Mutating a minibinder against a Bowmanella DnaJ domain-containing protein

The target was a DnaJ domain-containing protein from Bowmanella.

Target sequence: MTDTPALKSLLHNWLQQTPEGLSEYELIQRLKSPEAGIYPPSLDLSDPLVLFKSHFLLFNQLYGLRDELRRTGLGDLLISASRIQLLPATAGSPGIASQDSLRDYYMDWQHFEQSSREGVTDLLDDFWRRMAGVLSEDERREALRILELPEDADTRQIRRQYKRLMHKHHPDKGGEGQRSRALTEAYRKLL

Starting binder: MSRGQRLFERLRERALEELGGKPPEDAEEVDRIFQEAIAGVLRLSPRQARFLSRAVALDIAILRQ

The predicted pose of the binder on its target:
Amino acid sequence: MTDTPALKSLLHNWLQQTPEGLSEYELIQRLKSPEAGIYPPSLDLSDPLVLFKSHFLLFNQLYGLRDELRRTGLGDLLISASRIQLLPATAGSPGIASQDSLRDYYMDWQHFEQSSREGVTDLLDDFWRRMAGVLSEDERREALRILELPEDADTRQIRRQYKRLMHKHHPDKGGEGQRSRALTEAYRKLL
Amino acid sequence: MSRGQRLFERLRERALEELGGKPPEDAEEVDRIFQEAIAGVLRLSPRQARFLSRAVALDIAILRQ
């Protein structure tokens, strides 16, 4: 059982000493230090399950600390992987509960207990796969813009428009070589 | 727009520059490019950038459930 007022107090103390805030990575390194001894020095964050459980435990404690600070009127806490930072108390509303889906998730230990390496790996793979789709869509949209086509243009429209624009802007016909190279590059992305 | 959303947009723009006009080949390439973008934009070590990209990915994936 690591339900520890001591851990929340340790985190609170470190954040008080660092008014500009600390990243999650920096907090994890401090938790691994010999002085704290809370996380094993050998903790391997490249392992997806280890990363998930370490992240979960820390965020559980940080949201718990945030709840305590808000309840007592002593402060507030910015919580993100890039920056954890003590903030002044929210004026005039000590009981304002934020509807925060991440807080609700990390305060539910069933997610920690039911986690698996396969499940975490799938979650991360799904994120990166979705991001690849977003980046591919951005590249397609820009290429179509360069060819002066709508976003729903099909392959036949793309080919026809490319030929039309290349005829108009071909260097042999007084067009700029930079323009025809841009058109060709855009067309190549859409093949 | 939140501070996190603004950071994400900066990282997305940087990732597009690293792709150089090519769509990404697979999810692994996107992960690596985002790690490089994070390291450059936030001036973090490779280990810090790798951790941050995955922690952010976890949080975003959880929010979409």

The structures and binding effects below, however plausible, were all computed rather than measured.

Step 1. L19F+A57N changed the binder's Leu19, which rested against target Leu135, and Ala57, which touched target Phe127. The variant was predicted to bind far worse, and the starting design remained the baseline. No reliable bound structure emerged. A polar amide may have been a poor neighbor for Phe127, but either mutation could have been responsible.

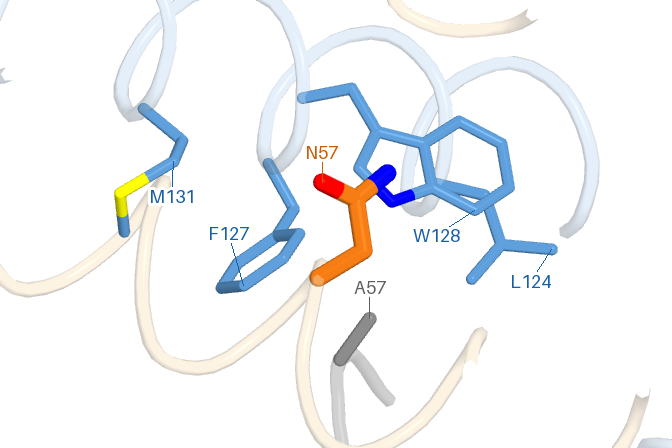
A57N overlaid on the earlier design's pose, with the old side chain gray, the new one orange, and target Leu124, Phe127, Trp128 and Met131 blue. Throughout, dashed lines are the polar contacts of just the one model drawn; the discussion ignores those that don't recur across predictions.

Step 2. Q48E+L58F+R64E altered the binder's third helix. Gln48 lay against target Tyr25, Leu58 met target Leu51, Phe52 and Leu124, and Arg64 sat near the like-charged target Arg130. The modelled interaction got stronger, and this became the baseline. Phe58 kept the leucine's partners and added the target's His55, Val120 and Leu123, probably filling a largely hydrophobic pocket more completely. Glu48 hydrogen-bonded to target Ser23, and Glu64 formed a salt bridge with Arg130. Any of the three could have contributed.

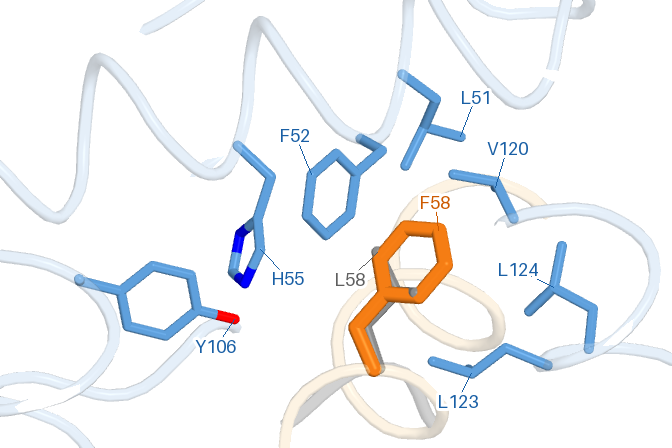
L58F among target Leu51, Phe52, His55, Val120, Leu123 and Leu124.

Step 3. In L16Y+F51A+Q65N, binder Leu16 had touched target Leu135, Asp138 and Glu139, while Phe51 had spanned target Glu24, Tyr25, Ile28, Leu45 and Leu51. The binder's terminal Gln65 only grazed target Leu123. The result was far inferior by the score and was dropped. Ala51 retained only Tyr25, Tyr16 lost Leu135, and Asn65 held no contact. Removing the ring from such a broad patch was the likeliest cost, though it was not tested alone.

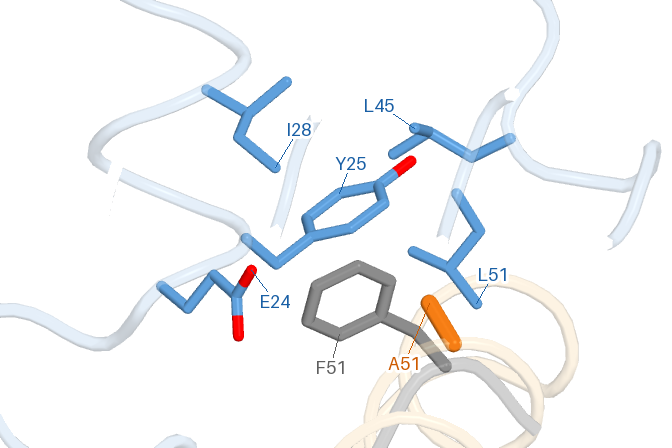
F51A with target Glu24, Tyr25, Ile28, Leu45 and Leu51.

Step 4. V30A+F58L shortened binder Val30, which contacted target Trp128, Met131, Ala132 and Leu135, and restored leucine in the pocket Phe58 occupied. Predicted binding was worse, so the baseline stayed. Ala30 reached only Ala132, and Leu58 gave up target His55, Val120 and Leu123. Both mutations plausibly left hydrophobic surface uncovered.

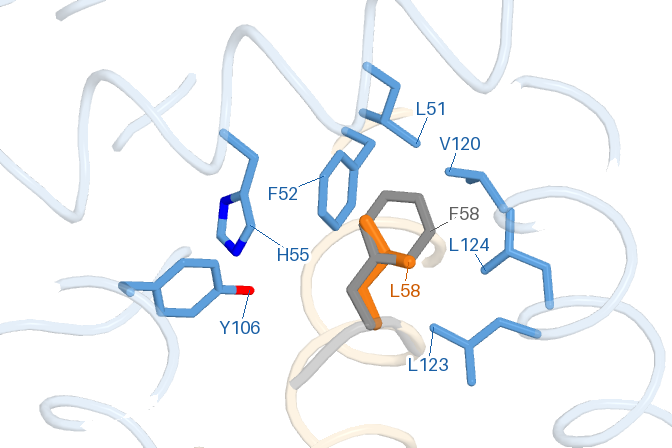
F58L beside target Leu51, Phe52, His55, Val120, Leu123 and Leu124.

Step 5. P24W+R54A replaced the binder's loop residue Pro24, next to target Ala132 and Leu135, and its Arg54, which lay along target Leu51 and Leu124. The modelled interaction weakened, and neither mutation was kept. Trp24 retained both partners and hydrogen-bonded to target Glu139, but Ala54 lost Leu124 and binder Val30 lost Leu135. The proline's rigidity or the arginine's long aliphatic stem may have been worth more than the new bond.

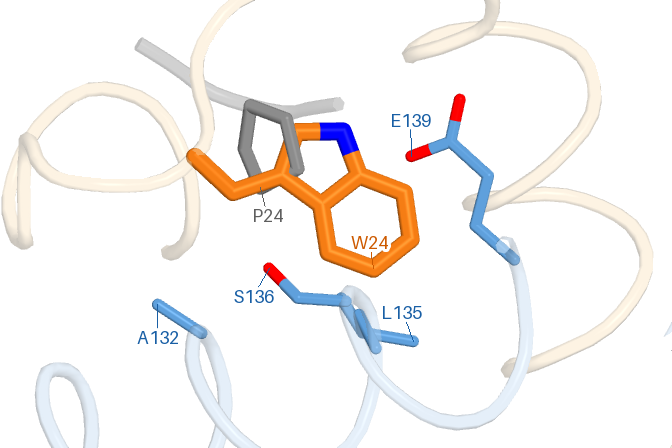
P24W near target Ala132, Leu135, Ser136 and Glu139.

Step 6. R12T+D31V+L52W made one mutation in each binder helix. Arg12 formed a salt bridge with target Asp138, Asp31 touched target Trp128, and Leu52 sat against target Ala81 and Ser82. This variant was discarded as far inferior by the score. It had no dependable docked structure, so the lost salt bridge and crowding by tryptophan were only possible explanations.

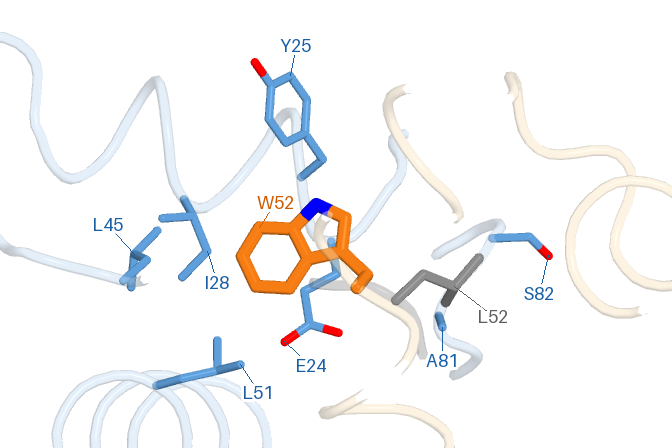
L52W with target Tyr25, Ile28, Leu45, Ala81 and Ser82.

Step 7. D31E+V56I added one carbon each to binder Asp31, beside target Trp128, and Val56, which brushed target Ala81. The pair was predicted to bind better and became the baseline. Glu31 still lay against Trp128, and Ile56 had no stable target contact, so the contacts did not explain the gain. Glutamate's greater reach or its stronger preference for helices might have helped.

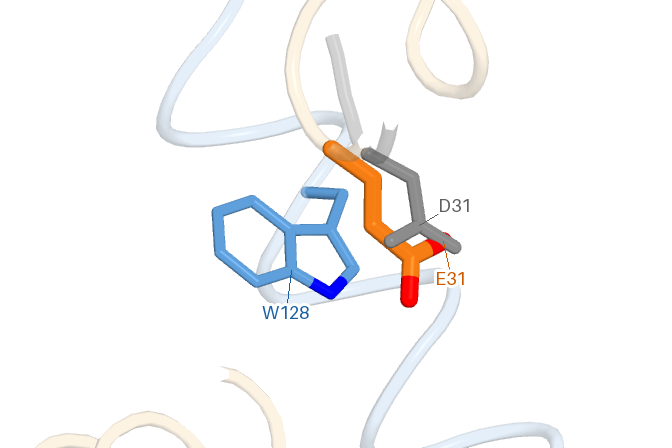
D31E next to target Trp128.

Step 8. P24F+A57V enlarged binder Pro24, by target Ala132 and Leu135, and Ala57, now against target Phe127 and Trp128. The modelled interaction got weaker, leaving the baseline in place. Val57 added target Leu124, but Phe24 and binder Val30 both lost Leu135. As in step 5, an aromatic ring may have disturbed the loop, while a branched valine may have been cramped at position 57.

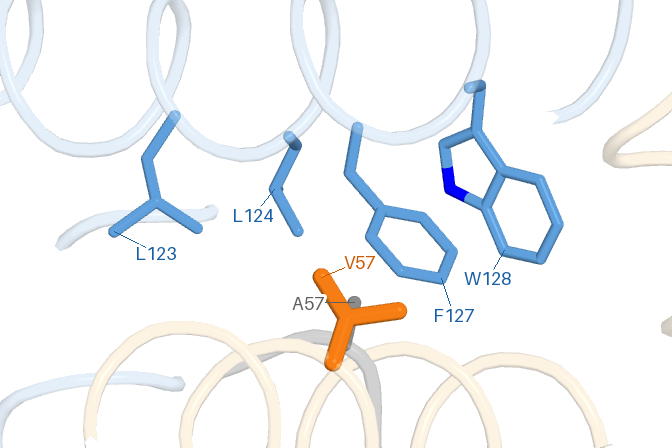
A57V with target Leu123, Leu124, Phe127 and Trp128.

Step 9. V30T+S53I changed two binder residues touching target Trp128, of which Val30 also met target Met131, Ala132 and Leu135. The variant was superior by the score and took over as the baseline. Thr30 kept all of those partners except Leu135, which binder Phe34 picked up, and Ile53 stayed against Trp128. The binder also gained hydrogen bonds from Glu31 to Trp128 and from the Gly21 backbone to target Glu139. Isoleucine probably covered the indole ring better than serine while threonine preserved valine's shape, though their effects were not separated.

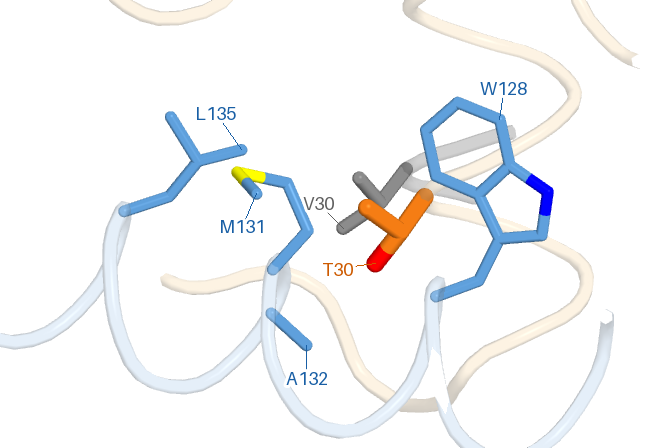
V30T among target Trp128, Met131, Ala132 and Leu135.

Step 10. A27P+A55P put prolines in the binder's second and third helices, where Ala27 touched target Trp128 and Arg129 and Ala55 touched target His55. Predicted binding fell sharply, and the baseline held. Pro55 added target Glu24 and Leu51, but Pro27 lost its contacts and binder Glu31 lost its hydrogen bond. Proline cannot donate a backbone hydrogen bond, so helix distortion was a likely cause, especially at position 55.

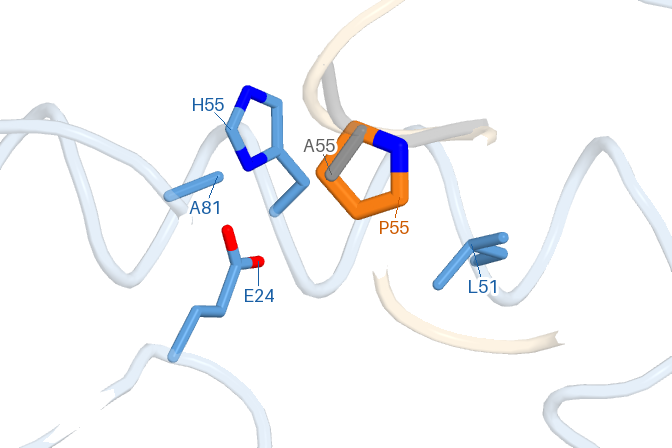
A55P near target Glu24, Leu51, His55 and Ala81.

Step 11. E64Q+Q65E swapped the binder's last two residues, of which Glu64 paired with target Arg130 and Gln65 had no lasting contact. The modelled interaction was essentially unchanged, and the swap was not adopted. Gln64 only skimmed Arg130, and Glu65 stayed free. The salt bridge apparently mattered little, unless the relocated charge compensated from a distance.

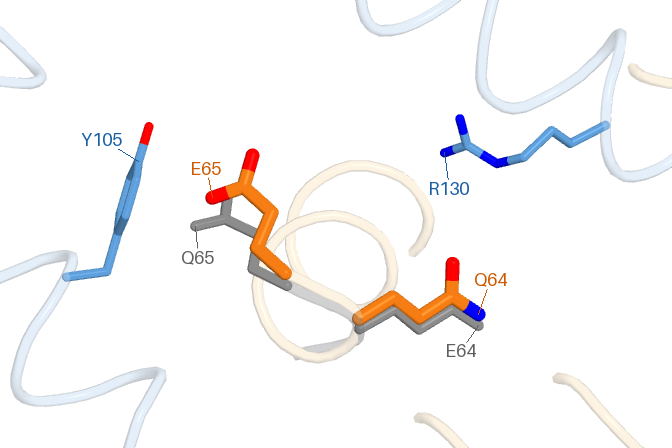
E64Q and Q65E with target Tyr105 and Arg130.

Step 12. A27P+L42E+F51V changed binder Ala27, beside target Trp128 and Arg129, Leu42, which had no regular target contact, and Phe51, on the patch around target Tyr25. The combination was predicted to bind much worse and was set aside. Val51 kept target Tyr25 and Leu45 but lost Glu24, Ile28 and Leu51, while neither Pro27 nor Glu42 engaged the target. As in step 3, a smaller side chain seemed unable to stand in for Phe51, though the other mutations could also have hurt.

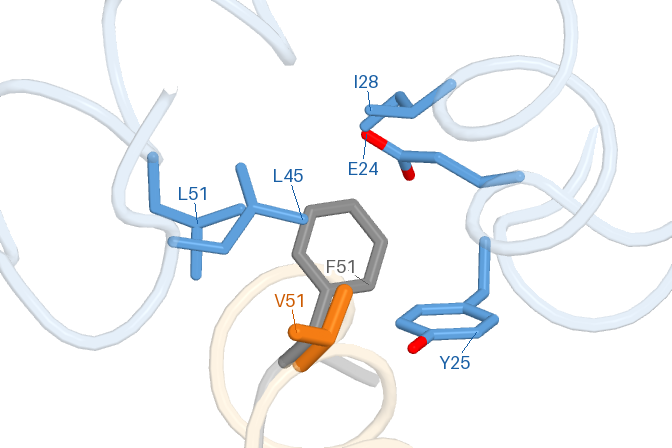
F51V with target Glu24, Tyr25, Ile28, Leu45 and Leu51.

Step 13. T30A+E31D shortened binder Thr30, against target Trp128, Met131 and Ala132, and Glu31, hydrogen-bonded to Trp128. The modelled interaction got far weaker, and the baseline was retained. Ala30 lost Met131, and Asp31 touched Trp128 without the bond. Together with steps 4 and 7, this suggested that one or both positions needed more reach.

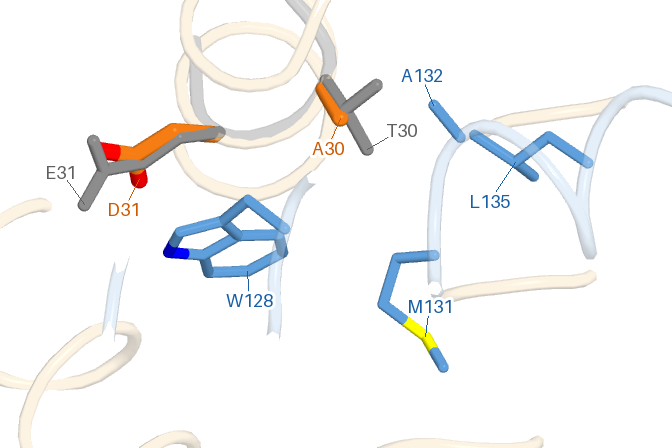
T30A and E31D beside target Trp128, Met131, Ala132 and Leu135.

Step 14. E48L+I62E replaced binder Glu48, next to target Tyr25, and Ile62, nestled against target Leu102, Tyr105 and Tyr106. Far inferior by the score, the pair was not carried forward. No trustworthy complex was predicted. Burying a carboxylate among leucine and tyrosine side chains was the more obvious liability, although E48L could not be cleared.

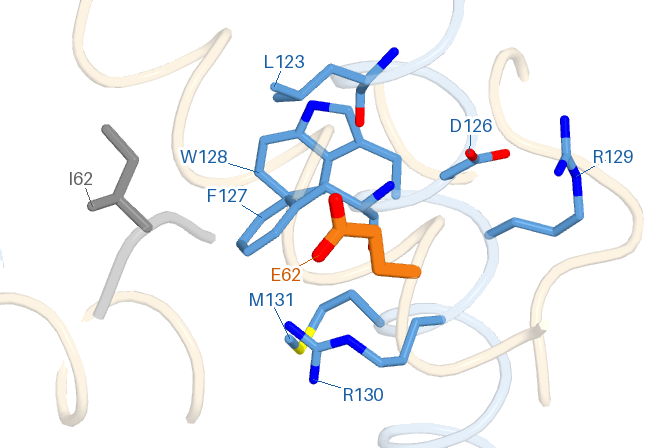
I62E overlaid on the earlier design's pose, with target Leu123, Asp126, Phe127 and Arg130.

Step 15. Q5E+F8L altered the binder's first helix, where Gln5 made no consistent contact and Phe8 met target Phe127, Trp128 and Met131. Predicted binding was about the same, so the baseline stood. Glu5 remained unengaged, and Leu8 lost Trp128 but kept the other two. A smaller hydrophobic side chain appeared sufficient there.

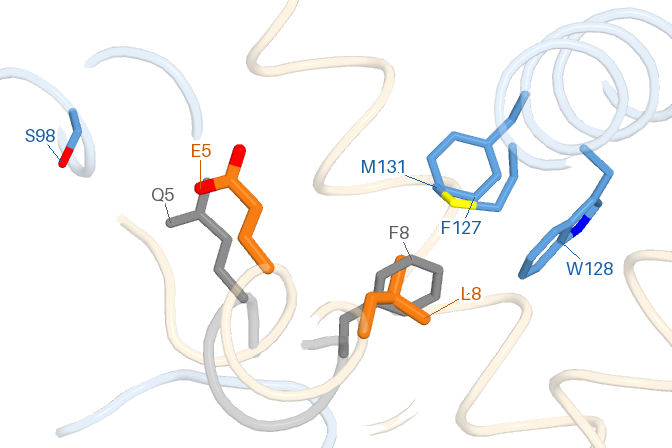
F8L and Q5E with target Ser98, Phe127, Trp128 and Met131.

Step 16. E31L+R47L put leucines in place of binder Glu31, hydrogen-bonded to target Trp128, and Arg47, which hardly reached target Tyr25. The variant was comparable by the score and did not replace the baseline. Leu31 lay against Trp128 without a hydrogen bond, and Leu47 stayed peripheral. Covering the ring may therefore have mattered more than bonding to it.

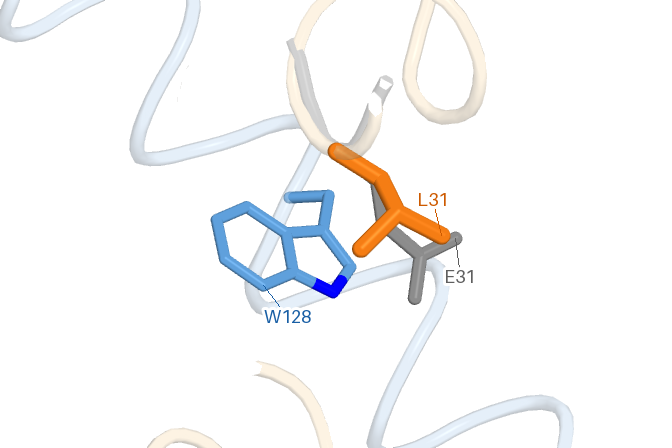
E31L against target Trp128.

Step 17. E31L+A57E combined the same replacement of binder Glu31, at target Trp128, with a mutation of Ala57, which faced target Phe127 and Trp128. This design was predicted to bind far worse and was rejected. It yielded no convincing bound arrangement. Since E31L had been tolerated in step 16, A57E was the probable cause, forcing a larger, charged side chain against aromatic rings.

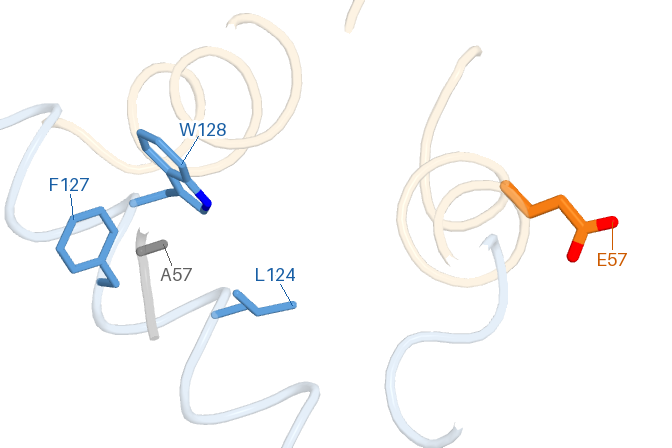
A57E overlaid on the earlier design's pose, with target Leu124, Phe127 and Trp128.

Step 18. R3V+L7W+R50F changed binder Arg3, which touched target Leu78 and Ser80 near the like-charged Arg83, along with Leu7 and Arg50, which grazed target Ser82 and Ser46 respectively. The modelled interaction got weaker, and the mutations were left out. Val3 kept only Leu78, Trp7 hydrogen-bonded to Ser82, and Phe50 met Ser46 and target Leu51. These contacts did not readily explain the decline.

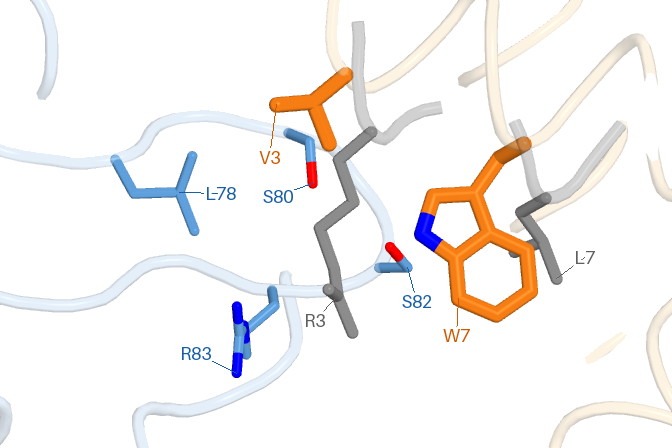
R3V and L7W near target Leu78, Ser80, Ser82 and Arg83.

The best design came from step 9 and carried V30T+D31E+Q48E+S53I+V56I+L58F+R64E. It had a confidently modelled interface and was predicted to bind far better than the starting design.

Final binder: MSRGQRLFERLRERALEELGGKPPEDAEETERIFQEAIAGVLRLSPREARFLIRAIAFDIAILEQ

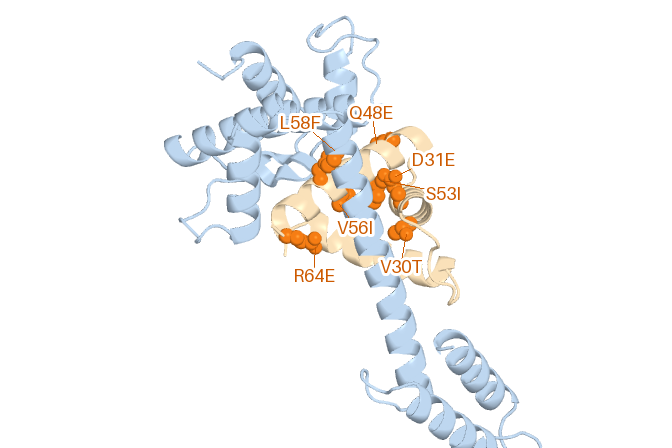
The final complex, with the target pale blue, the binder pale orange and the side chains that differ from the start as orange spheres.

The predictions favored close hydrophobic packing from the binder's third helix, although mutations always came in groups, so individual roles remained inferences. They favored Phe51 across the target's Tyr25, Ile28 and Leu45, Phe58 in the pocket lined by target Leu51, Phe52, Leu123 and Leu124, and nonpolar Ile62 against target Tyr105 and Tyr106. Binder position 57 did best as a small alanine facing target Phe127 and Trp128.

Around Trp128, the preferred binder designs had isoleucine at 53, a branched threonine at 30, and glutamate or leucine at 31. Binder position 8 accepted phenylalanine or leucine, and position 64 did equally well with or without its salt bridge to target Arg130. The predictions argued against shrinking binder positions 30, 51 or 58, placing polar or charged groups at 57 or 62, introducing helix prolines, and replacing the loop's Pro24 with an aromatic residue.